Researcher: The target is a bacterial rhodanese domain-containing protein: MAIVRLIEADILKTWLDNDEAIVIDVREPVEYEAEHIKGSHPIPLGELSESHLSIAHGKKIVLHCMLGKRGGAACTKLLDNNPKLDIYNLRGGICAWKEAGFPVEK

The starting antibody Fv, numbered sequentially along each chain, is: VH: QVQLQQPGAELVKPGASVKLSCKASGYTFKYYFMNWVKQRPGQGLEWIGNVQAKIDFTNYNEKFKNKATLTVDTSSSTAYMQLSSLTSDDSAFYYCVRKEGFEFYYWGQGTLVTVSA VL: EIVMTQAAPSVPVTPGESVSISCRSSKSLLDGLGYNELNWFLQRPGQSPQLLIYRASNRASGVPDRFSGSGSETAFTLRTSRVEAEDVGVYYCMQTRLLPYTFGSGTKLELK

Co-folded model of the target and the binder:
Amino acid sequence: MAIVRLIEADILKTWLDNDEAIVIDVREPVEYEAEHIKGSHPIPLGELSESHLSIAHGKKIVLHCMLGKRGGAACTKLLDNNPKLDIYNLRGGICAWKEAGFPVEK
Amino acid sequence: QVQLQQPGAELVKPGASVKLSCKASGYTFKYYFMNWVKQRPGQGLEWIGNVQAKIDFTNYNEKFKNKATLTVDTSSSTAYMQLSSLTSDDSAFYYCVRKEGFEFYYWGQGTLVTVSA
Amino acid sequence: EIVMTQAAPSVPVTPGESVSISCRSSKSLLDGLGYNELNWFLQRPGQSPQLLIYRASNRASGVPDRFSGSGSETAFTLRTSRVEAEDVGVYYCMQTRLLPYTFGSGTKLELK
């Protein structure tokens, strides 16, 4: 059983400010278009595969959704196939990101 | 209204290449993956791959990675699939397909490629 | 890759009959949200495929309630009650859990 690692919004913000991570937004495109974390990559859960992780170029990989559930499912999907992946789910998704006062784009 | 427009037919010679188009309208093209599906008469359906403009990323079914090249032109909202080194096995309908969530699939009408000596 | 198997290549039916079409996958299609990523499509003669059922058991918009889907993990069934002439065509199951996406070989529903 894969154990999904969680990361808090404040730590993710630090990683992004230091160019140490990339973010994959596993929400649907209409959700991404309405608002998203700057620089995040829209890859819906239903489209996501391990091949997409190559966009990180060695950086930490954080997956997120609205509230964390789809992000957790995304991580489980990937870890079931490759348990060595260094990936995280953003705890509380974009809602927690916004609650922490961090910016989103349209 | 989401629409995917494909030419109806292409007649091509063995060994040549063909570039199939799928012009999209009714949604924000760059944020969605465009899928391509092959259907030979009597052979069912095969997923070829997909492409998404925003992240500039293409996934290929291994079976097709040396046959098909998937590209997009965001300025014209058009997805392309180039098929190379054509043989009679490439004679088929080729569909472009866009998913939306889990509950919607939008199919083009398909392009019939006929490879004839 | 996930292999999708539809054992029956065709099923002859009489109008008004109930029919079931089976599909099996070589790997579980259950995702981390508890949904099976299994679709059923109908392709009528001369048409593009039409989605009937998504996530194993949900009817797509506009699909008559005589169609239903059931099953989980590796074994799935599409059922249609009171078959009508417009139900003639080829039924495909398709998994979207893992790339490459794969289809079953199809089951042709034919009126006797």
């Amino acid at each position: 059983m894969a154990i999904v690692r969680l990361i808090e919004a404040d730590i993710l913000k630090t990683w992004l400010d230091n160019d140490e991570a990339i973010v994959i937004d596993v929400r649907e495109p209409v959700e991404y278009e309405a608002e998203h974390i700057k620089g995040s990559h829209p890859i819906p859960l239903g489209e996501l595969s391990e091949s997409h992780l190559s966009i990180a170029h060695g950086k930490k990989i954080v997956l997120h959704c609205m509230l964390g559930k789809r992000g957790g499912a995304a991580c489980t999907k990937l870890l079931d196939n490759n348990p060595k992946l260094d990936i995280y789910n953003l705890r509380g998704g974009i809602c927690a990101w916004k609650e922490a006062g961090f910016p989103v784009e349209k | 209204q989401v629409q995917l427009q494909q030419p109806g037919a292409e007649l091509v010679k063995p060994g040549a290449s063909v570039k199939l188009s799928c012009k999209a309208s009714g949604y924000t093209f760059k944020y969605y993956f465009m899928n391509w599906v092959k259907q030979r008469p009597g052979q069912g359906l095969e997923w070829i791959g997909n492409v998404q403009a925003k992240i500039d990323f293409t996934n290929y079914n291994e079976k097709f990675k040396n046959k098909a090249t998937l590209t997009v032109d965001t300025s014209s909202s058009t997805a392309y699939m180039q098929l190379s080194s054509l043989t009679s096995d490439d004679s088929a309908f080729y569909y472009c397909v866009r998913k939306e969530g889990f509950e919607f699939y939008y199919w083009g009408q398909g392009t019939l490629v006929t490879v004839s000596a | 890759e996930i292999v999708m198997t539809q054992a029956a290549p065709s099923v002859p039916v009489t109008p008004g009959e109930s029919v079931s079409i089976s599909c099996r996958s070589s790997k579980s299609l259950l995702d981390g949200l508890g949904y099976n990523e299994l679709n059923w499509f109908l392709q009528r003669p001369g048409q593009s495929p039409q989605l009937l059922i998504y996530r194993a058991s949900n009817r797509a918009s506009g699909v008559p309630d005589r169609f239903s889907g059931s099953g989980s993990e590796t074994a799935f069934t599409l059922r249609t009650s009171r078959v009508e002439a417009e139900d003639v065509g080829v039924y495909y199951c398709m998994q979207t859990r893992l790339l490459p996406y794969t289809f079953g070989s199809g089951t042709k529903l034919e009126l006797k």

Modeller: Every structure and effect on binding discussed here comes from computation rather than experiment.

Researcher: What does the heavy-chain swap H:K99L do?

Modeller: Predicted binding is much weaker. H:Lys99 lies against the target's Glu47, and with leucine the complex cannot be modelled reliably. Losing a positive charge beside that acid is a plausible cause.

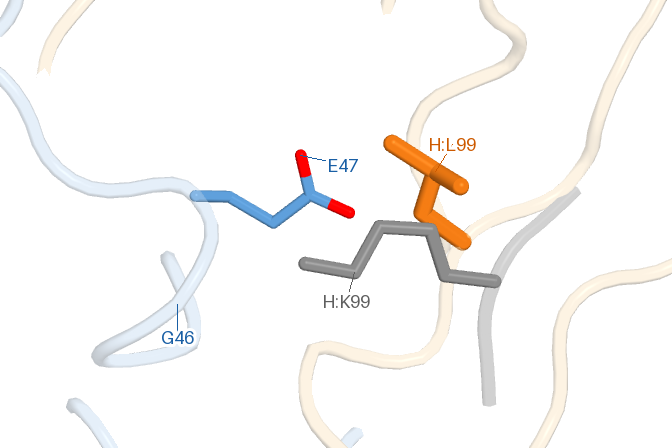
H:K99L overlaid on the parent's pose near target Gly46 and Glu47, with the old side chain gray, the new one orange and target residues blue. Throughout, dashed lines are the polar contacts of just the one model drawn; the description keeps to bonds found in a majority of the models.

Researcher: And H:T28P + H:F57S?

Modeller: This is a far poorer predicted binder. Proline cannot keep H:Thr28's hydrogen bond to target Glu33. Serine trades H:Phe57's packing against target Ser51, His52 and Ile55 for a hydrogen bond to His52. Either loss could be responsible.

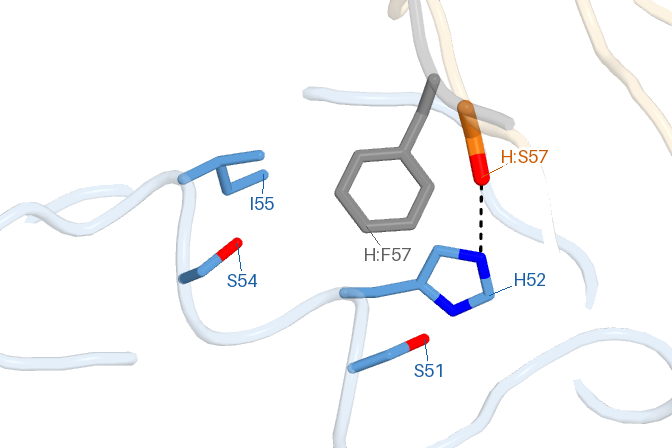
H:F57S beside target Ser51, His52 and Ile55.

Researcher: What about L:L99N, in the light chain?

Modeller: It is predicted to be neutral. Asparagine still touches target Ser49 and adds a hydrogen bond to it, while H:Asn59 exchanges its bond to target His52 for one to Ser49. New polar bonds may only repay the cost of displacing water. The parent sequence stays unchanged.

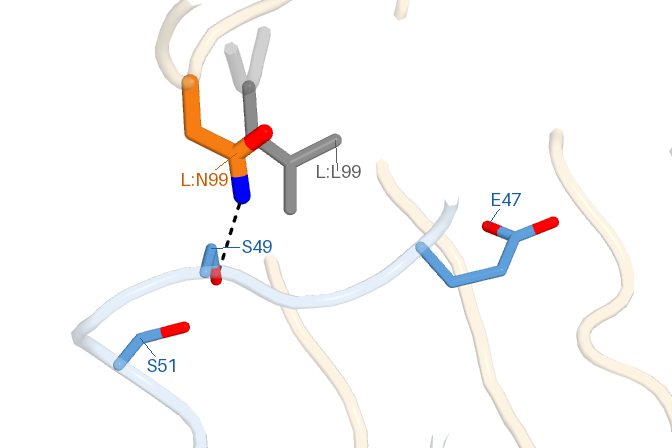
L:L99N with target Glu47, Ser49 and Ser51.

Researcher: How does H:F33L + H:K54I + H:K99R fare?

Modeller: Predicted binding is weaker. H:Leu33 reaches target Pro44 but loses the ring's contacts with Ile43 and His52, and H:Ile54 loses target Tyr32. H:Arg99 keeps the charge beside Glu47 and bonds to the target backbone at Gly46, apparently without offsetting the lost packing.

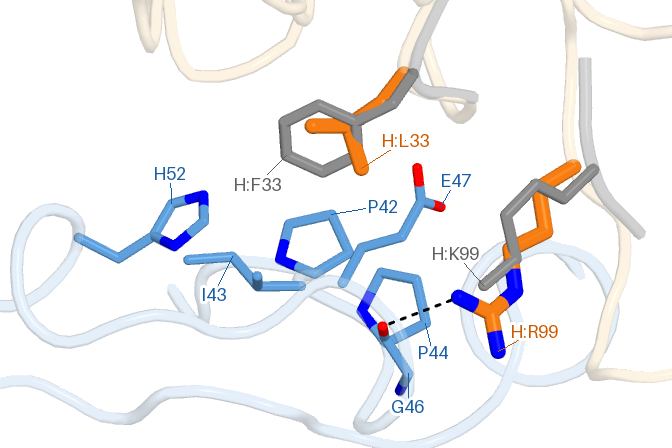
H:F33L and H:K99R near target Ile43, Pro44, Gly46, Glu47 and His52.

Researcher: What happens with H:Y32K + H:G101Y?

Modeller: The pair is predicted to be strongly deleterious, and no dependable binding geometry emerges. In the parent, H:Tyr32 rests on target Pro29 and the H:Gly101 backbone bonds to target Glu28. Lysine may cover proline poorly, or tyrosine may not fit where glycine does.

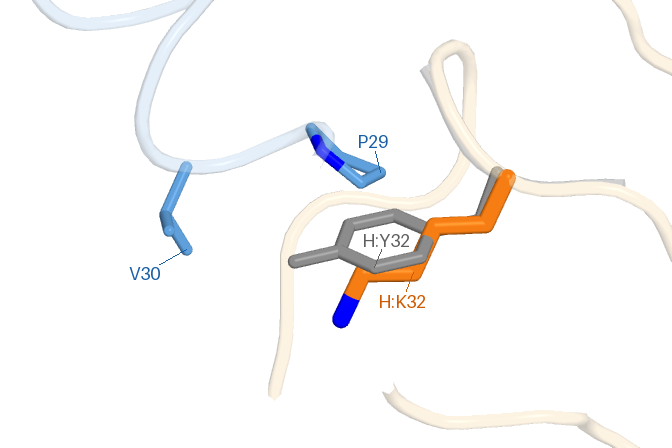
H:Y32K beside target Pro29 and Val30.

Researcher: And L:L33D?

Modeller: Predicted binding is stronger, and this becomes the parent sequence. Leucine touches target Lys69 and Ala73. Aspartate keeps only Ala73, but nearby L:Asp31 gains a salt bridge to target Lys77. An acid probably suits this helical stretch, which carries Lys69, Arg70 and Lys77.

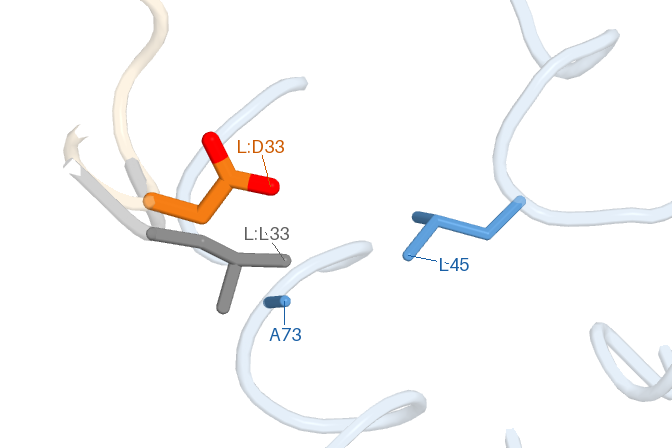
L:L33D near target Leu45 and Ala73, with the old binder overlaid on the new pose.

Researcher: What does L:D31E do to that parent?

Modeller: It makes a poorer predicted binder. The longer acid keeps the Lys77 salt bridge and reaches target Leu45, but stops packing against Lys77. Among other shifts, H:Phe33 loses target Ile43 and His52 while gaining Pro44, so the cost may lie across the interface.

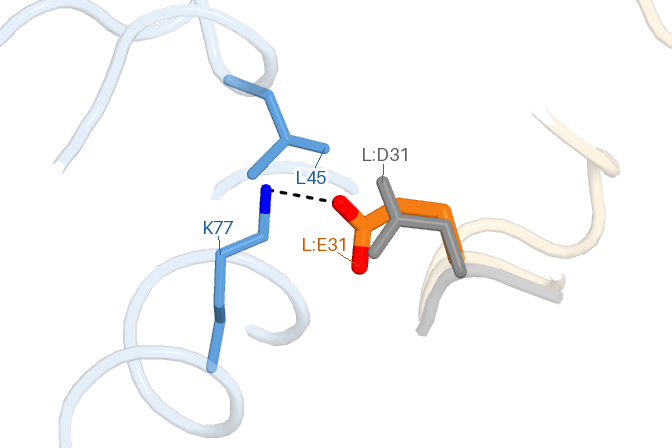
L:D31E near target Leu45 and Lys77, with the old binder overlaid on the new pose.

Researcher: How about H:Y31E + L:G32S?

Modeller: Predicted binding is far weaker, with no trustworthy placement of the antibody. H:Tyr31 covers target Pro29, Tyr32 and Glu33, whereas L:Gly32 only grazes the target. Replacing an aromatic ring with an acid beside Glu33 is the likelier problem, though the swaps are not separated.

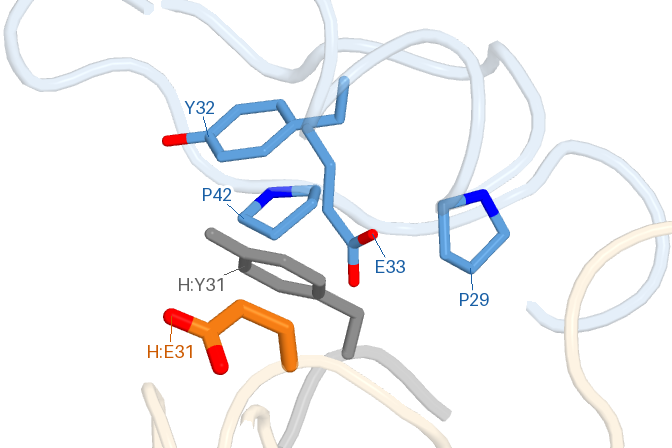
H:Y31E with target Pro29, Tyr32, Glu33 and Pro42.

Researcher: And H:T58A + H:F104K + L:D31E?

Modeller: The combination is predicted to be beneficial, and all three swaps enter the parent sequence. L:Glu31 now lies against both Leu45 and Lys77 of the target, keeping the salt bridge, and the L:Asp33 backbone bonds to Lys69. H:Asn50 bonds to target Glu47, as it does with L:D31E alone. Since that swap is unfavorable by itself, one or both heavy-chain swaps presumably help. Neither position steadily touches the target, so the contacts do not explain how.

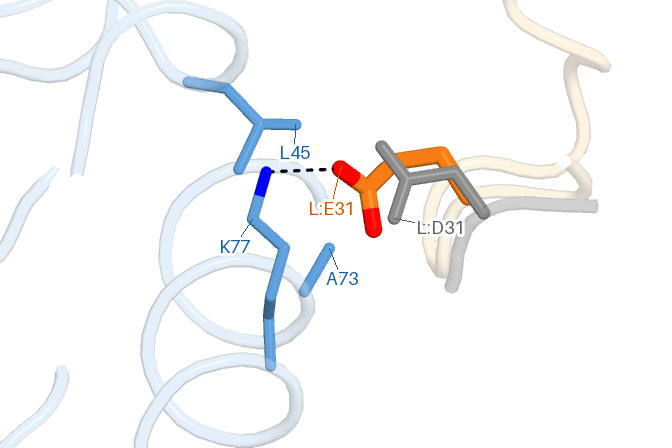
L:D31E near target Leu45, Ala73 and Lys77, with the old binder overlaid on the new pose.

Researcher: What comes of H:F33N + H:N50Y + H:F57Y?

Modeller: It is a much poorer predicted binder, and its bound arrangement is uncertain. In the parent, H:Phe33 covers target Ile43, Pro44 and Glu47, H:Asn50 bonds to Glu47, and H:Phe57 meets the helix around His52. Asparagine probably offers too little nonpolar surface, and either tyrosine could crowd its site.

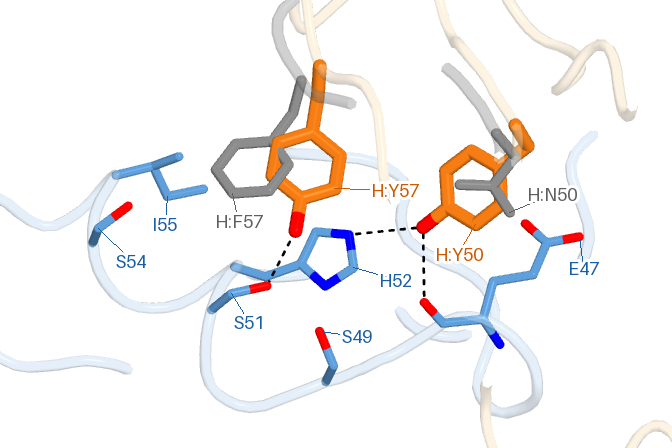
H:F57Y and H:N50Y near target Glu47, Ser49, Ser51, His52 and Ile55.

Researcher: What about H:Y32F + L:G32L?

Modeller: Predicted binding is much weaker. H:Phe32 keeps target Pro29 and adds Val30, while L:Leu32 settles against target Ala73 and Thr76. L:Glu31 loses its packing against Lys77, but the contacts hardly explain so large a drop. The tyrosine hydroxyl or glycine's backbone freedom may matter.

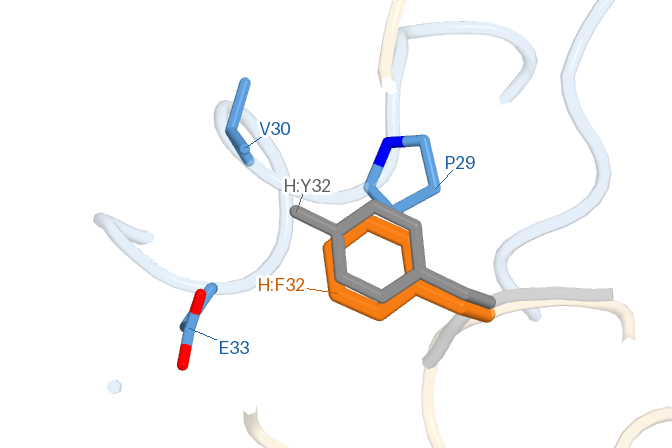
H:Y32F beside target Pro29, Val30 and Glu33.

Researcher: And H:I55N + H:F57W + L:L98A?

Modeller: This variant is predicted to be strongly deleterious. H:Asn55 replaces packing against target His41 and Ile43 with a hydrogen bond to His41. H:Trp57 loses target Ser51, and L:Ala98 no longer reaches target Lys77, which now has the positive L:Arg97 close by. Lost nonpolar contact and charge repulsion may both contribute.

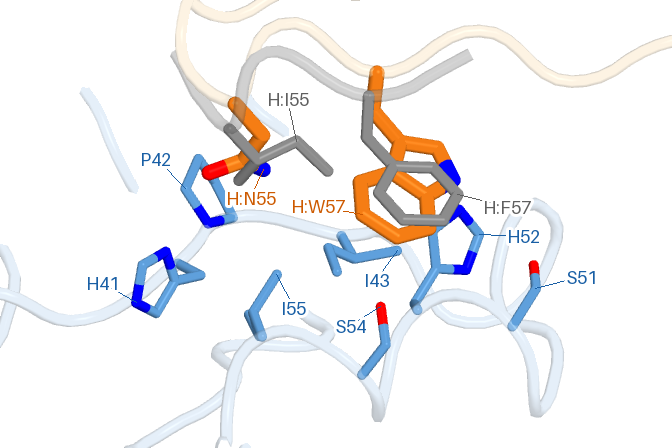
H:F57W and H:I55N near target His41, Ile43, Ser51, His52 and Ile55.

Researcher: How does H:Y31W + H:Y32R turn out?

Modeller: Predicted binding is weaker. H:Trp31 keeps target Tyr32 but moves from Glu33 to Pro42. H:Arg32 forms a salt bridge with Glu33 while H:Thr28 loses its hold there, so the new bridge may merely displace existing interactions. H:Phe33 also loses target Ile43.

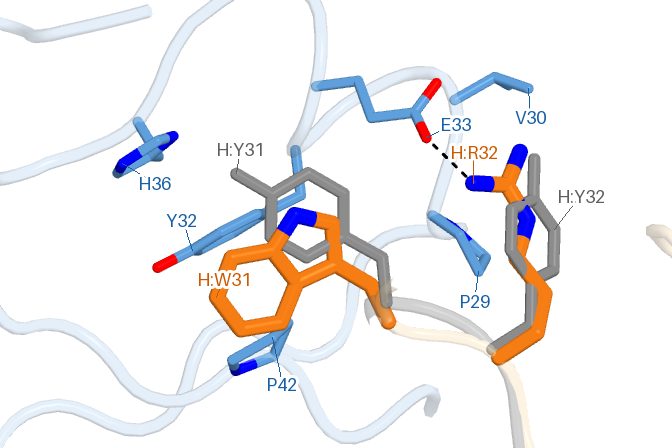
H:Y31W and H:Y32R with target Pro29, Tyr32, Glu33 and Pro42.

Researcher: What does H:F57I + L:L99V give?

Modeller: A better predicted binder, which becomes the parent sequence. H:Ile57 gives up target Ile55 but keeps Ser51 and His52, and its backbone bonds to His52. L:Val99 touches target Glu47, as leucine does. H:Phe33 regains His52, and H:Asn59 trades its His52 bond for bonds to Ser49 and the Glu47 backbone. Smaller nonpolar side chains may let the surfaces sit closer, though neither swap can be credited alone.

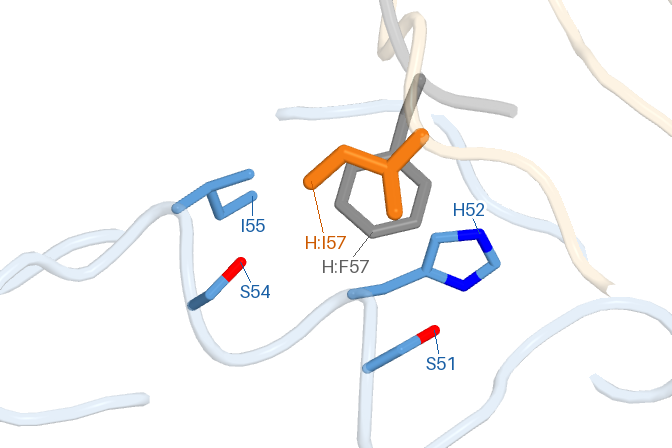
H:F57I beside target Ser51, His52 and Ile55.

Researcher: And H:F33I + H:Q52I + L:D33E?

Modeller: Predicted binding is far weaker. H:Ile33 loses target Ile43 and His52. H:Ile52 touches Ile43 but cannot make glutamine's hydrogen bond to the target backbone at Pro42, and H:Ile57 loses its bond to His52. L:Glu33 gains a salt bridge to target Arg70, which seems insufficient compensation.

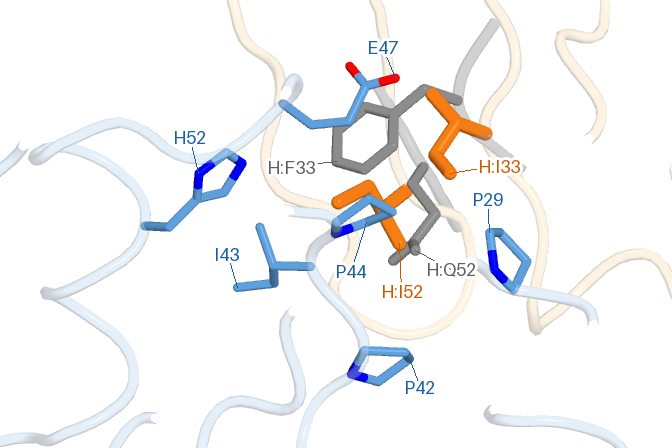
H:F33I and H:Q52I near target Pro42, Ile43, Pro44, Glu47 and His52.

Researcher: Which design is best overall?

Modeller: The one carrying H:F57I + H:T58A + H:F104K + L:D31E + L:L33D + L:L99V. Its predicted binding is far stronger than the starting design's, and its interface is modelled with confidence. Its sequence is: VH: QVQLQQPGAELVKPGASVKLSCKASGYTFKYYFMNWVKQRPGQGLEWIGNVQAKIDIANYNEKFKNKATLTVDTSSSTAYMQLSSLTSDDSAFYYCVRKEGFEKYYWGQGTLVTVSA VL: EIVMTQAAPSVPVTPGESVSISCRSSKSLLEGDGYNELNWFLQRPGQSPQLLIYRASNRASGVPDRFSGSGSETAFTLRTSRVEAEDVGVYYCMQTRLVPYTFGSGTKLELK

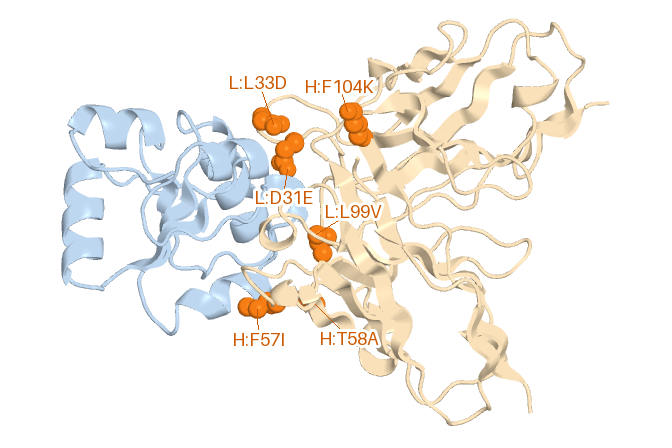
The whole final complex, with the target pale blue, the binder pale orange and side chains that differ from the start as orange spheres.

Researcher: What does this target want from a binder?

Modeller: Along the target stretch from His41 to His52, the predictions favor nonpolar packing from aromatic H:Phe33 and branched H:Ile55, H:Ile57 and L:Val99. Polar partners complete that patch: H:Gln52 for the Pro42 backbone, H:Asn50 and L:Tyr101 for Glu47, and H:Asn59 for Ser49. Lysine is preferred to leucine at heavy position 99.

On the flanks, they favor H:Thr28, H:Tyr31 and H:Tyr32 against target Pro29, Tyr32 and Glu33. The acids L:Glu31 and L:Asp33 face the target's basic helix, where L:Leu98 rests against Lys77, although glutamate at light position 31 is favored only alongside its accompanying swaps.

The predictions discourage removing the H:Phe33 ring, trading heavy-chain packing for small polar groups, or enlarging H:Gly101 and L:Gly32. Those warnings come from combined swaps, so they are tentative for any one position. An added hydrogen bond or salt bridge does not improve predicted binding in variants that sacrifice the surrounding fit.